Client: Which surface of the target does my antibody Fv cover? The target is a DUF2795 domain-containing protein from the Terrabacteria group.

Target sequence: MSETPNPIQLQKYLGGVDYPASRDELIETARKNGAPDDIVDALTNAGADSFDSPTAVSSAVSGS

Starting binder: VH: QVQLQQSGPRLVRPSQTLSLTCAISGDSVDNDNVAWSWIRQSPSRGLEWLGRTVFFGTVNNYYAVSVKSRITVNPDTSRNQFTLQLNSVTPEDTALYYCAREELDDYSLGGFDYWGQGTLVTVSS VL: QSALTQPASVSGSPGQSITISCTGTSSDIGRYNFVSWYQQHPDKAPKVLLYDVSKRASGVSSRFSGSKSGNTASLTISGLQAEDQADYHCSSLDSNLRWVFGGGTKLTVL

In silico complex, binder last:
């Protein structure tokens, strides 16, 4: 059973990111902020390399 | 046990700013595992979520489209409270206003598990 | 005008089961599994019954259950009791991370 990350709570792990941001910058920040491995994996597998906003990140991670 | 205590005026004149305060005990307004919301209720609209504040290192605010040009929700960590400011009110803003807590988890939204007592605000000349 | 559609009223007899529907769109109920249900007695704040479609809040009887199919969520109350007479509200997170509510349903227990 796969679970989609809570799109509101995802932003907890991305605190301090300056947008626009690359996927690598998001992953680095998420790890620094203590994100669990499956949250980091969701960022790794997001469909874009760069993101203009927090909402764009949450949309990409939730798999649509 | 979390308790939310509301305060603020019950009568506001049209074109003025409605200001309400929600004081928190048993939790912290900067708790990054919860969000703090304002919700109002009227006979014509039922329950209507107005906005949230959540502290993820910085303040993150989201507002309902219907009020986004007029609303501000501000956390105050020194007083452990959060406020609603709704500018340029009209009689259509007459409602019973609630503050509420929403518990957050990585994979779950717990709904609004604690509510303030409600404040009936009348917007009238 | 509420974003989610609920019937204005439903009724049932003690011991029966009833279901309250909550219909939205692909941008809210159909987008995520973050649907909540609230019970509200007169002159009281709403009380959360269910969250995440089907999970019961602490202290909520197993008589309350929830489900979702497509853009419609459902609250089912089995073994109806007089104290279940109340207003019931659904809510869903939408694709822009905003909460939207249904218009509410008045349940009458006859």
């Amino acid at each position: 059973m796969s679970e989609t990350p809570n799109p509101i709570q995802l932003q907890k792990y991305l605190g301090g990111v300056d947008y626009p941001a690359s996927r690598d910058e998001l992953i680095e920040t998420a790890r620094k902020n203590g994100a669990p491995d499956d949250i980091v994996d969701a960022l790794t597998n997001a469909g874009a390399d760069s993101f203009d906003s927090p909402t764009a990140v949450s949309s990409a991670v939730s798999g649509s | 046990q979390v308790q939310l205590q509301q305060s603020g005026p019950r009568l506001v004149r049209p074109s003025q700013t409605l200001s309400l305060t929600c004081a928190i005990s048993g939790d912290s307004v900067d708790n990054d595992n919860v969000a703090w919301s304002w919700i109002r209720q009227s006979p014509s609209r039922g329950l209507e979520w107005l906005g949230r504040t959540v502290f993820f290192g910085t303040v993150n605010n989201y507002y309902a489209v219907s009020v986004k040009s007029r609303i501000t929700v501000n956390p105050d960590t020194s007083r452990n409270q959060f406020t609603l400011q709704l500018n340029s009110v009209t009689p259509e803003d007459t409602a019973l206003y609630y503050c509420a807590r929403e518990e957050l988890d990585d994979y779950s939204l717990g709904g609004f598990d604690y509510w303030g007592q409600g404040t009936l605000v009348t917007v009238s000349s | 005008q509420s974003a989610l559609t609920q019937p204005a009223s439903v009724s049932g007899s003690p011991g029966q089961s009833i279901t309250i529907s909550c219909t939205g769109t692909s941008s809210d109920i159909g987008r995520y599994n973050f649907v909540s249900w609230y019970q509200q007695h007169p002159d009281k704040a709403p009380k959360v019954l269910l969250y995440d479609v089907s999970k019961r809040a602490s202290g909520v009887s197993s008589r309350f259950s929830g489900s979702k199919s497509g853009n419609t969520a459902s609250l089912t109350i089995s073994g109806l009791q007089a104290e279940d007479q109340a207003d019931y509200h659904c809510s869903s997170l939408d694709s822009n991370l905003r909460w939207v509510f249904g218009g509410g349903t008045k349940l009458t227990v006859l």

Consultant: Mainly the N-terminal loop and the helix after it. The structures and outcomes here are all computed predictions, not measurements. Numbering runs sequentially along each chain, not by an antibody scheme. Binder residues carry VH or VL; the rest are the target's.

Client: Is the variant with VH R52→L and VH E102→K a better binder than the start?

Consultant: VH R52 rests against I8, which VH E102 only grazes. The two designs are predicted to be on par. Neither new residue keeps a steady contact, so the old ones seem dispensable here. The start remains the running best.

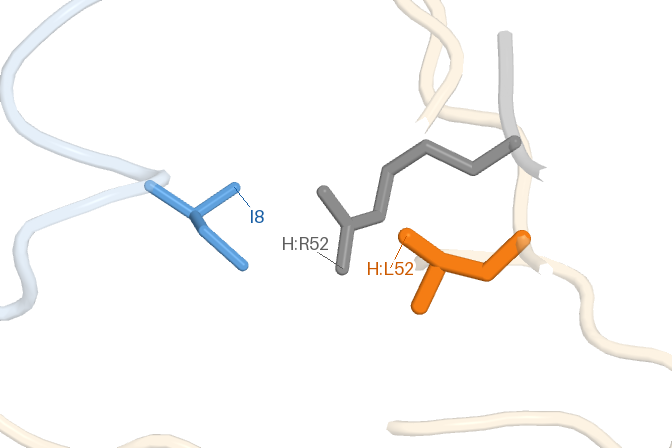
VH R52→L beside target I8, with the old side chain gray, the new one orange and the target blue. Each close-up shows one of several predicted models, with close polar atoms joined by dashes; the text counts only contacts that most of the models share.

Client: What follows from VH D32→E with VH F56→D?

Consultant: VH D32 forms a salt bridge with K12, and VH F56 covers I8, Q11 and K12. Decline is the prediction. No reliable pose emerges. A carboxylate may suit the ring's partly nonpolar site poorly, but either replacement could be responsible.

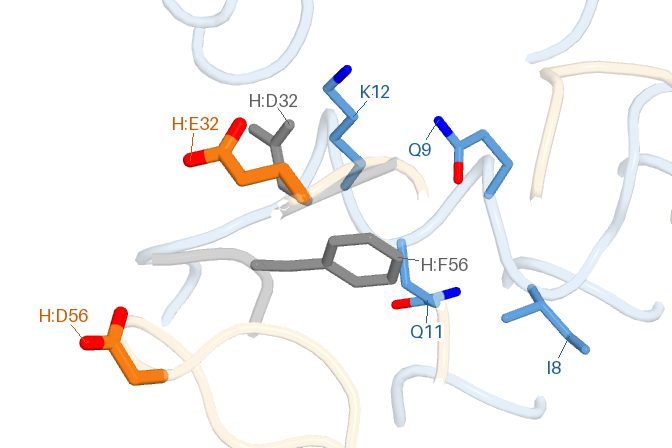
VH D32→E and VH F56→D laid onto the earlier pose, with target I8, Q9, Q11 and K12.

Client: Would I regret ordering VH Y107→L with VH S108→T?

Consultant: In CDR-H3, VH Y107 lies along E3, T4 and P5 and hydrogen-bonds to D38, while VH S108 has a backbone hydrogen bond with N6. You probably would, as predicted binding worsens. The pose is uncertain, but leucine lacks tyrosine's flat ring and hydroxyl, which may matter.

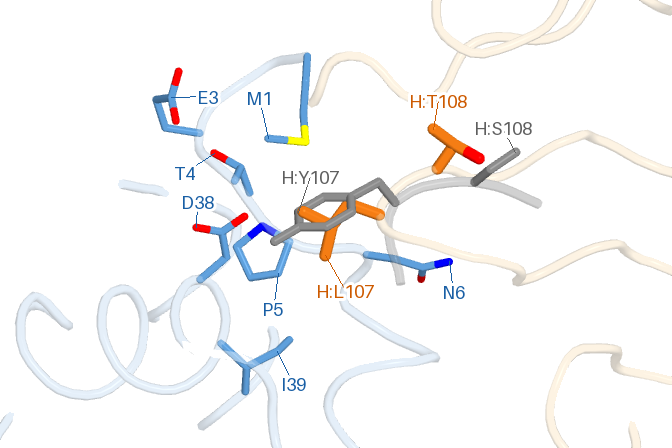
VH Y107→L and VH S108→T with target M1, E3 to N6, D38 and I39.

Client: Should I expect a boost from VH F56→T with VH L109→Q?

Consultant: The phenylalanine meets I8, Q11 and K12, and the leucine meets N6 and I8. No, expect no change. Threonine keeps only K12, and glutamine makes little contact. New hydrogen bonds, from VH D32 to K12 and VH D106 to Q9, may compensate.

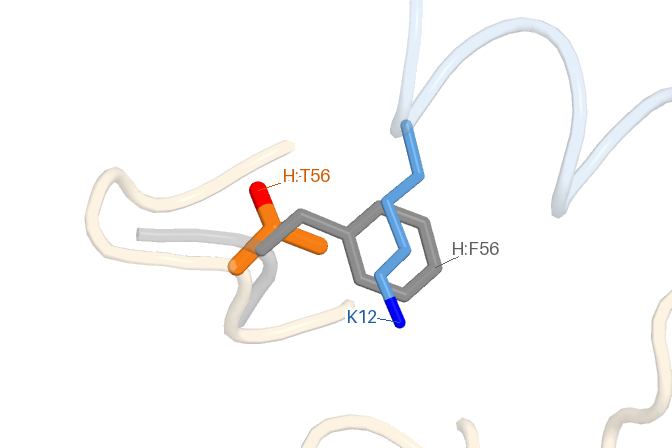
VH F56→T near target K12, with the old binder laid onto the new pose.

Client: Does VH F56→T with VH E102→I beat the running best?

Consultant: This removes the same ring from the target helix, plus a glancing contact with I8. No, they are modelled as level. Threonine again touches K12 and isoleucine holds nothing steadily. The same hydrogen bonds appear, perhaps offsetting losses that include the K12 salt bridge.

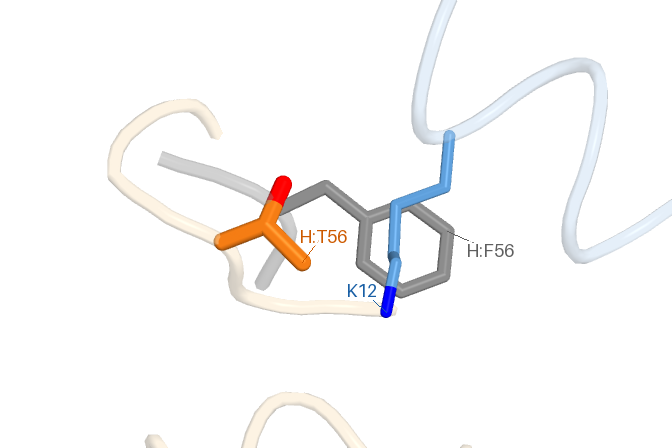
VH F56→T and target K12, with the old binder overlaid on the new pose.

Client: A verdict on VH Y107→I alone?

Consultant: That tyrosine spans the N-terminal loop and D38. Decline, by prediction. With no dependable pose, I can only infer that a branched aliphatic group cannot replace its flat surface and polar tip.

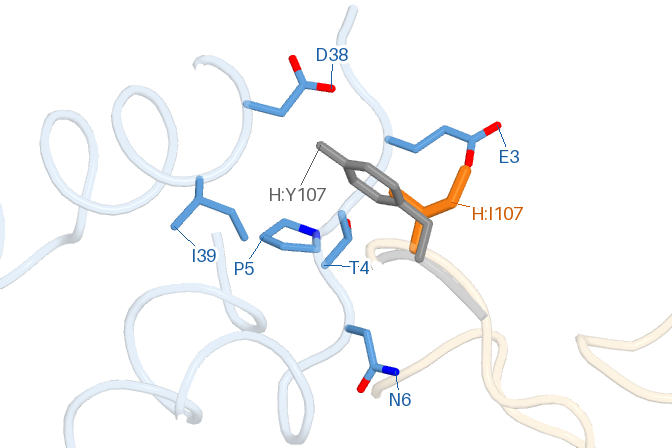
VH Y107→I with target E3 to N6, D38 and I39.

Client: Is VH F56→L an order I'd regret?

Consultant: The CDR-H2 ring sits over I8, Q11 and K12. Probably; computed binding gets worse, and the pose is unresolved. Since both threonine variants hold level, hydrophobicity alone seems not to be what this position needs.

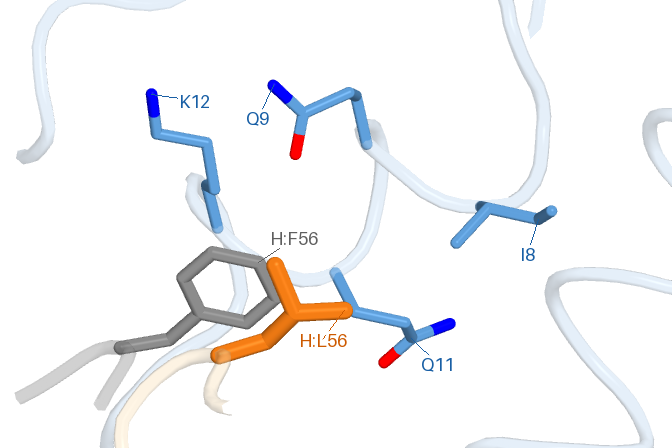
VH F56→L with target I8, Q9, Q11 and K12.

Client: Will VH S108→D with VL Y32→W boost binding?

Consultant: The serine has its backbone bond with N6, and the CDR-L1 tyrosine leans on P7. No change is expected. Aspartate keeps that bond, which plausibly needs no particular side chain. Tryptophan keeps P7 and reaches S62, without evident benefit.

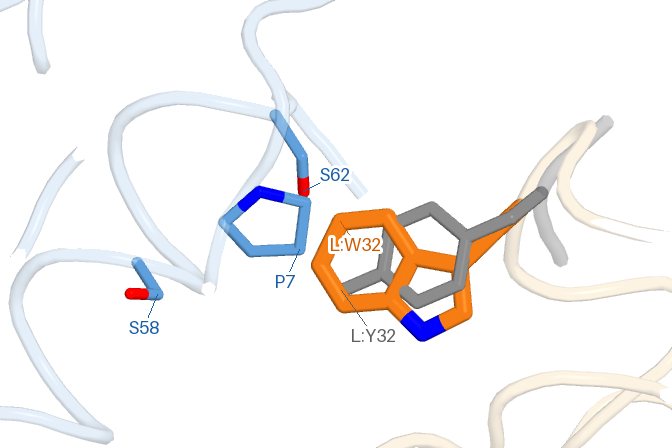
VL Y32→W with target P7, S58 and S62.

Client: Does VH D32→W with VL L93→E make a better binder?

Consultant: The aspartate pairs with K12, and the CDR-L3 leucine sits against I8. No, a poorer one is predicted, with no trustworthy pose. Losing the charge pair could hurt, as could putting a charge against nonpolar I8.

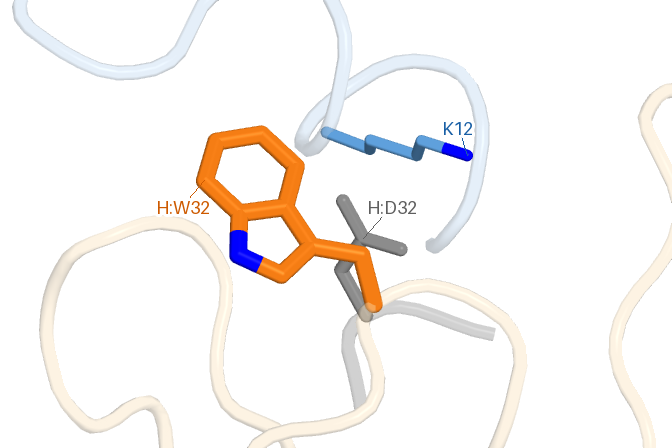
VH D32→W beside target K12.

Client: Sum up the effect of VH D105→F.

Consultant: This CDR-H3 aspartate has a backbone hydrogen bond with N6. None is predicted. Phenylalanine keeps the bond despite its very different chemistry, suggesting that the main chain does the work.

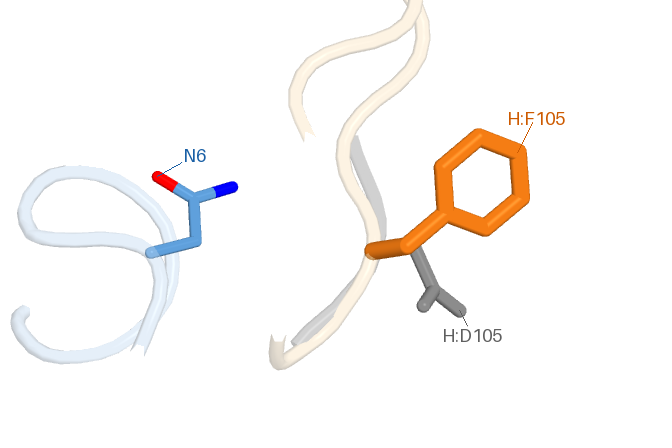
VH D105→F beside target N6.

Client: Would I be sorry to order VH N33→H with VH Y107→H?

Consultant: The asparagine hydrogen-bonds to Q9 and K12, and the tyrosine links the N-terminal loop to D38. Not really; predicted binding is unchanged. VH H33 only brushes its partners, but VH H107 hydrogen-bonds to D38 and the backbone of E3 and T4. A polar ring apparently can stand in for tyrosine.

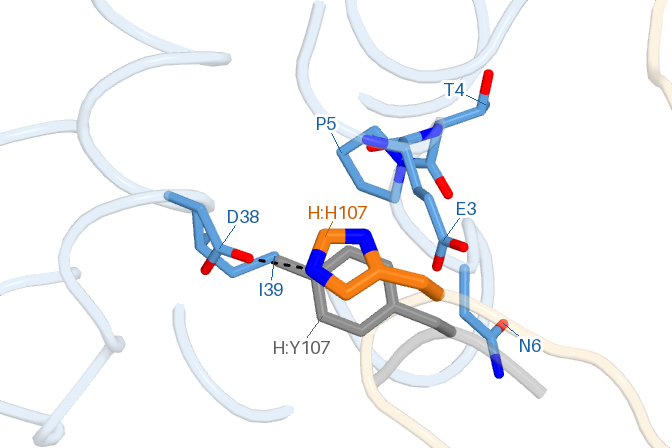
VH Y107→H with target E3 to N6, D38 and I39.

Client: Should I expect VH L109→E to help?

Consultant: This CDR-H3 leucine lies against N6 and I8. Yes, a boost is predicted, and this becomes the running best. Glutamate hardly touches either residue, so contacts don't explain the gain. Charge may matter, since the earlier glutamine variant is level, though it carries another replacement.

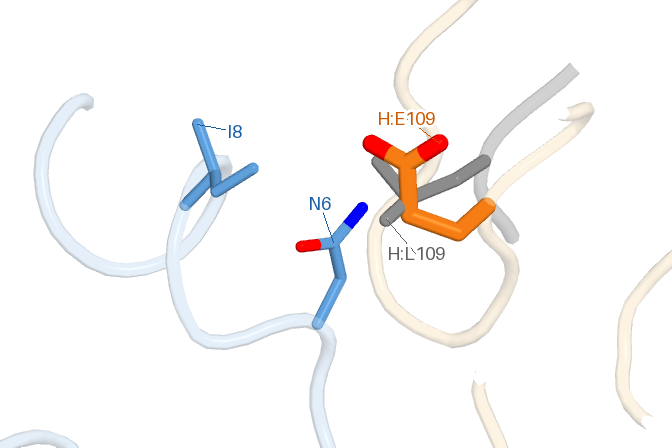
VH L109→E with target N6 and I8.

Client: Is adding VH R52→G and VL Y32→H better than that?

Consultant: The arginine contacts I8, and the tyrosine now meets P7 and S62. No, it is predicted to be far poorer, without a credible pose. Leucine is tolerated at VH 52 in the earlier pair, so glycine's flexibility or the smaller ring over P7 seems likelier to blame than losing arginine.

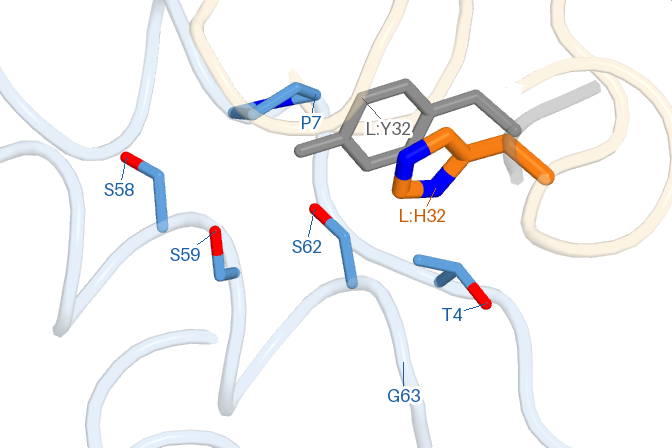
VL Y32→H with target T4, P7, S58, S59, S62 and G63.

Client: Your verdict on VH G110→S with VL L97→E?

Consultant: The glycine has no stable contact, and the CDR-L3 leucine touches P7. Improvement, as computed, so both carry forward. Serine makes no steady contact, while glutamate lies against P7 and I8 and hydrogen-bonds to S58. VH D106 gains contacts with Q9 and I39, though it nears the like-charged D38. Glutamate's nonpolar stem and polar tip may suit its site, but the credit cannot be separated.

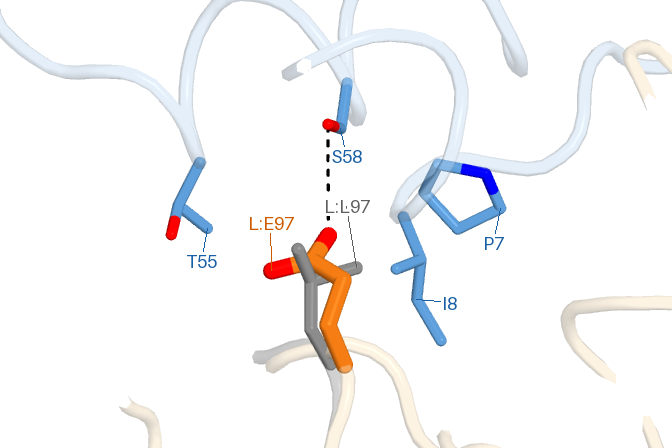
VL L97→E with target P7, I8, T55 and S58.

Client: Would I regret VH V34→I?

Consultant: This CDR-H1 valine has no lasting target contact. Not really; modelled binding stays about the same. Isoleucine has none either, which probably explains it, and valine stays.

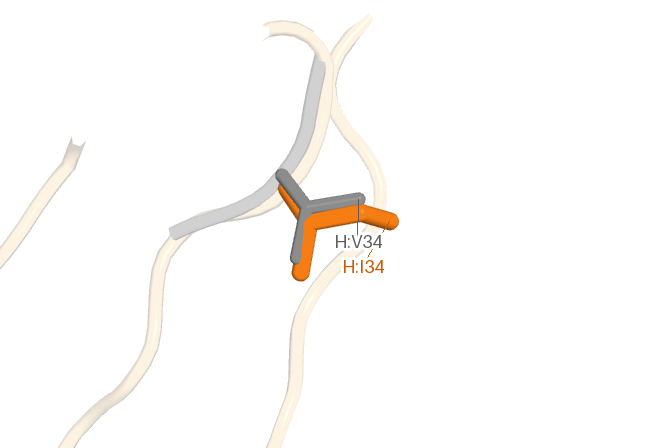
VH V34→I, with no target residue close enough to draw.

Client: Is a boost likely from VH Y107→R with VL Y32→F?

Consultant: VH Y107 now covers E3 to P5, D38 and I39, and VL Y32 covers T4 and P7. No, expect a decline. Arginine forms a salt bridge with D38 and bonds to the E3 backbone, but packs only against P5; phenylalanine keeps only P7. Lost packing may outweigh the new charge pair.

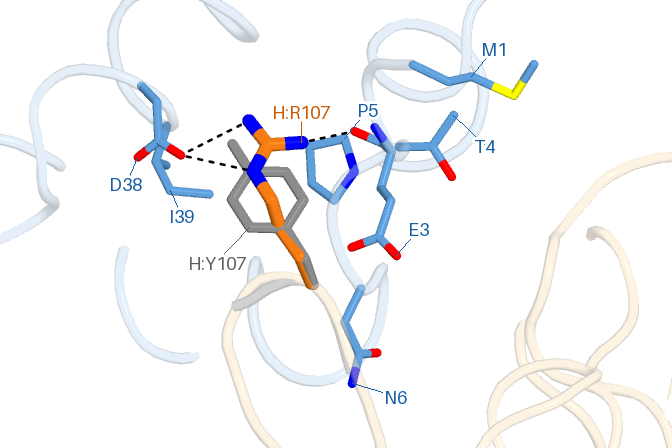
VH Y107→R with target M1, E3 to N6, D38 and I39.

Client: Does VH N33→D with VL R31→T outdo the running best?

Consultant: The asparagine hydrogen-bonds to K12, and the arginine to S59 and S62. No, they are predicted to tie. Aspartate pairs with K12 and bonds to Q9, while threonine lets go of both serines, so gain and loss may cancel.

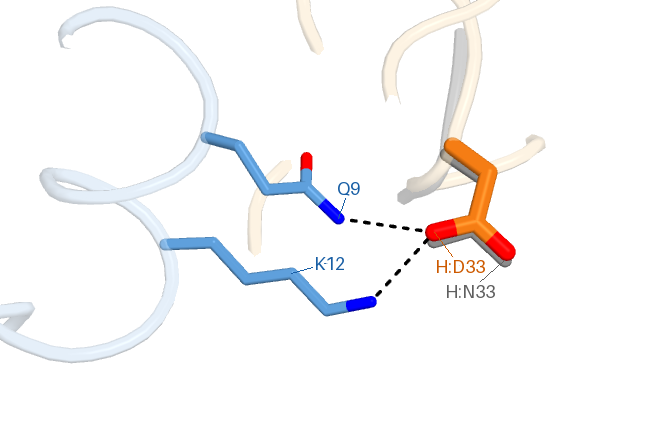
VH N33→D with target Q9 and K12.

Client: And a verdict on VH V59→P with VL W99→T?

Consultant: The CDR-H2 valine has no steady contact, and the CDR-L3 tryptophan skims I8. Improvement is predicted, and both are kept. Neither new residue holds the target, but VH Y62 gains I8, and VH F56 and VH L104 gain Q9. Meanwhile VL F34 loses P7, and VH D106 its bond to Q9. Less bulk or a stiffer loop may let the neighbours settle differently.

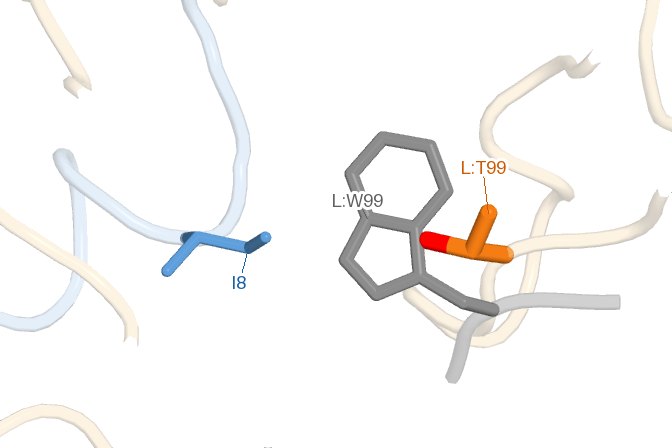
VL W99→T beside target I8.

Client: Which design is best overall?

Consultant: The one carrying VH V59→P, VH L109→E, VH G110→S, VL L97→E and VL W99→T: VH: QVQLQQSGPRLVRPSQTLSLTCAISGDSVDNDNVAWSWIRQSPSRGLEWLGRTVFFGTPNNYYAVSVKSRITVNPDTSRNQFTLQLNSVTPEDTALYYCAREELDDYSESGFDYWGQGTLVTVSS VL: QSALTQPASVSGSPGQSITISCTGTSSDIGRYNFVSWYQQHPDKAPKVLLYDVSKRASGVSSRFSGSKSGNTASLTISGLQAEDQADYHCSSLDSNERTVFGGGTKLTVL

It is predicted to bind far better than the start, with moderate confidence in the interface.

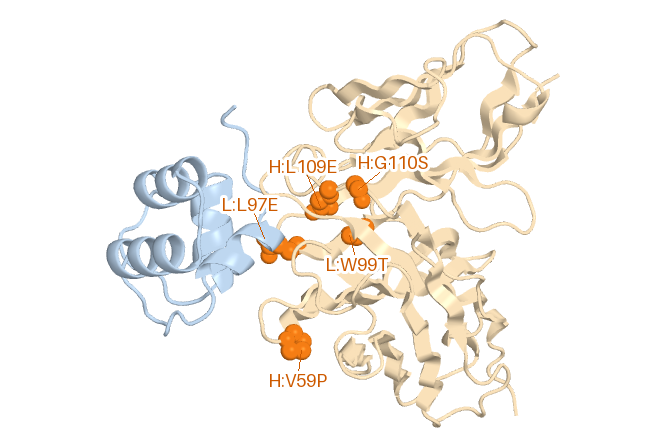
The final complex, with the target pale blue, the binder pale orange and changed side chains as orange spheres.

Client: What does this target want from a binder?

Consultant: The predictions favor backbone hydrogen bonds to N6 from VH 105, 106 and 108, with side chains able to vary at VH 105 and 108. They favor a polar aromatic at VH 107, between the N-terminal loop and D38. VL Y32, VL L93, VH F56 and VH Y62 supply packing around nonpolar P7 and I8, while VH D32 and VH N33 give K12 acidic and polar partners.

Glutamate is favored at VH 109 and, alongside VH S110, at VL 97, although the S58 bond is absent from the final model. VH P59 and VL T99 are favored as a pair. Avoid aliphatic residues at VH 107 and leucine at VH 56. Treat VH G52 with VL H32, VH R107 with VL F32, VH E32 with VH D56, and VH W32 with VL E93 as unfavorable pairs whose individual effects are unknown.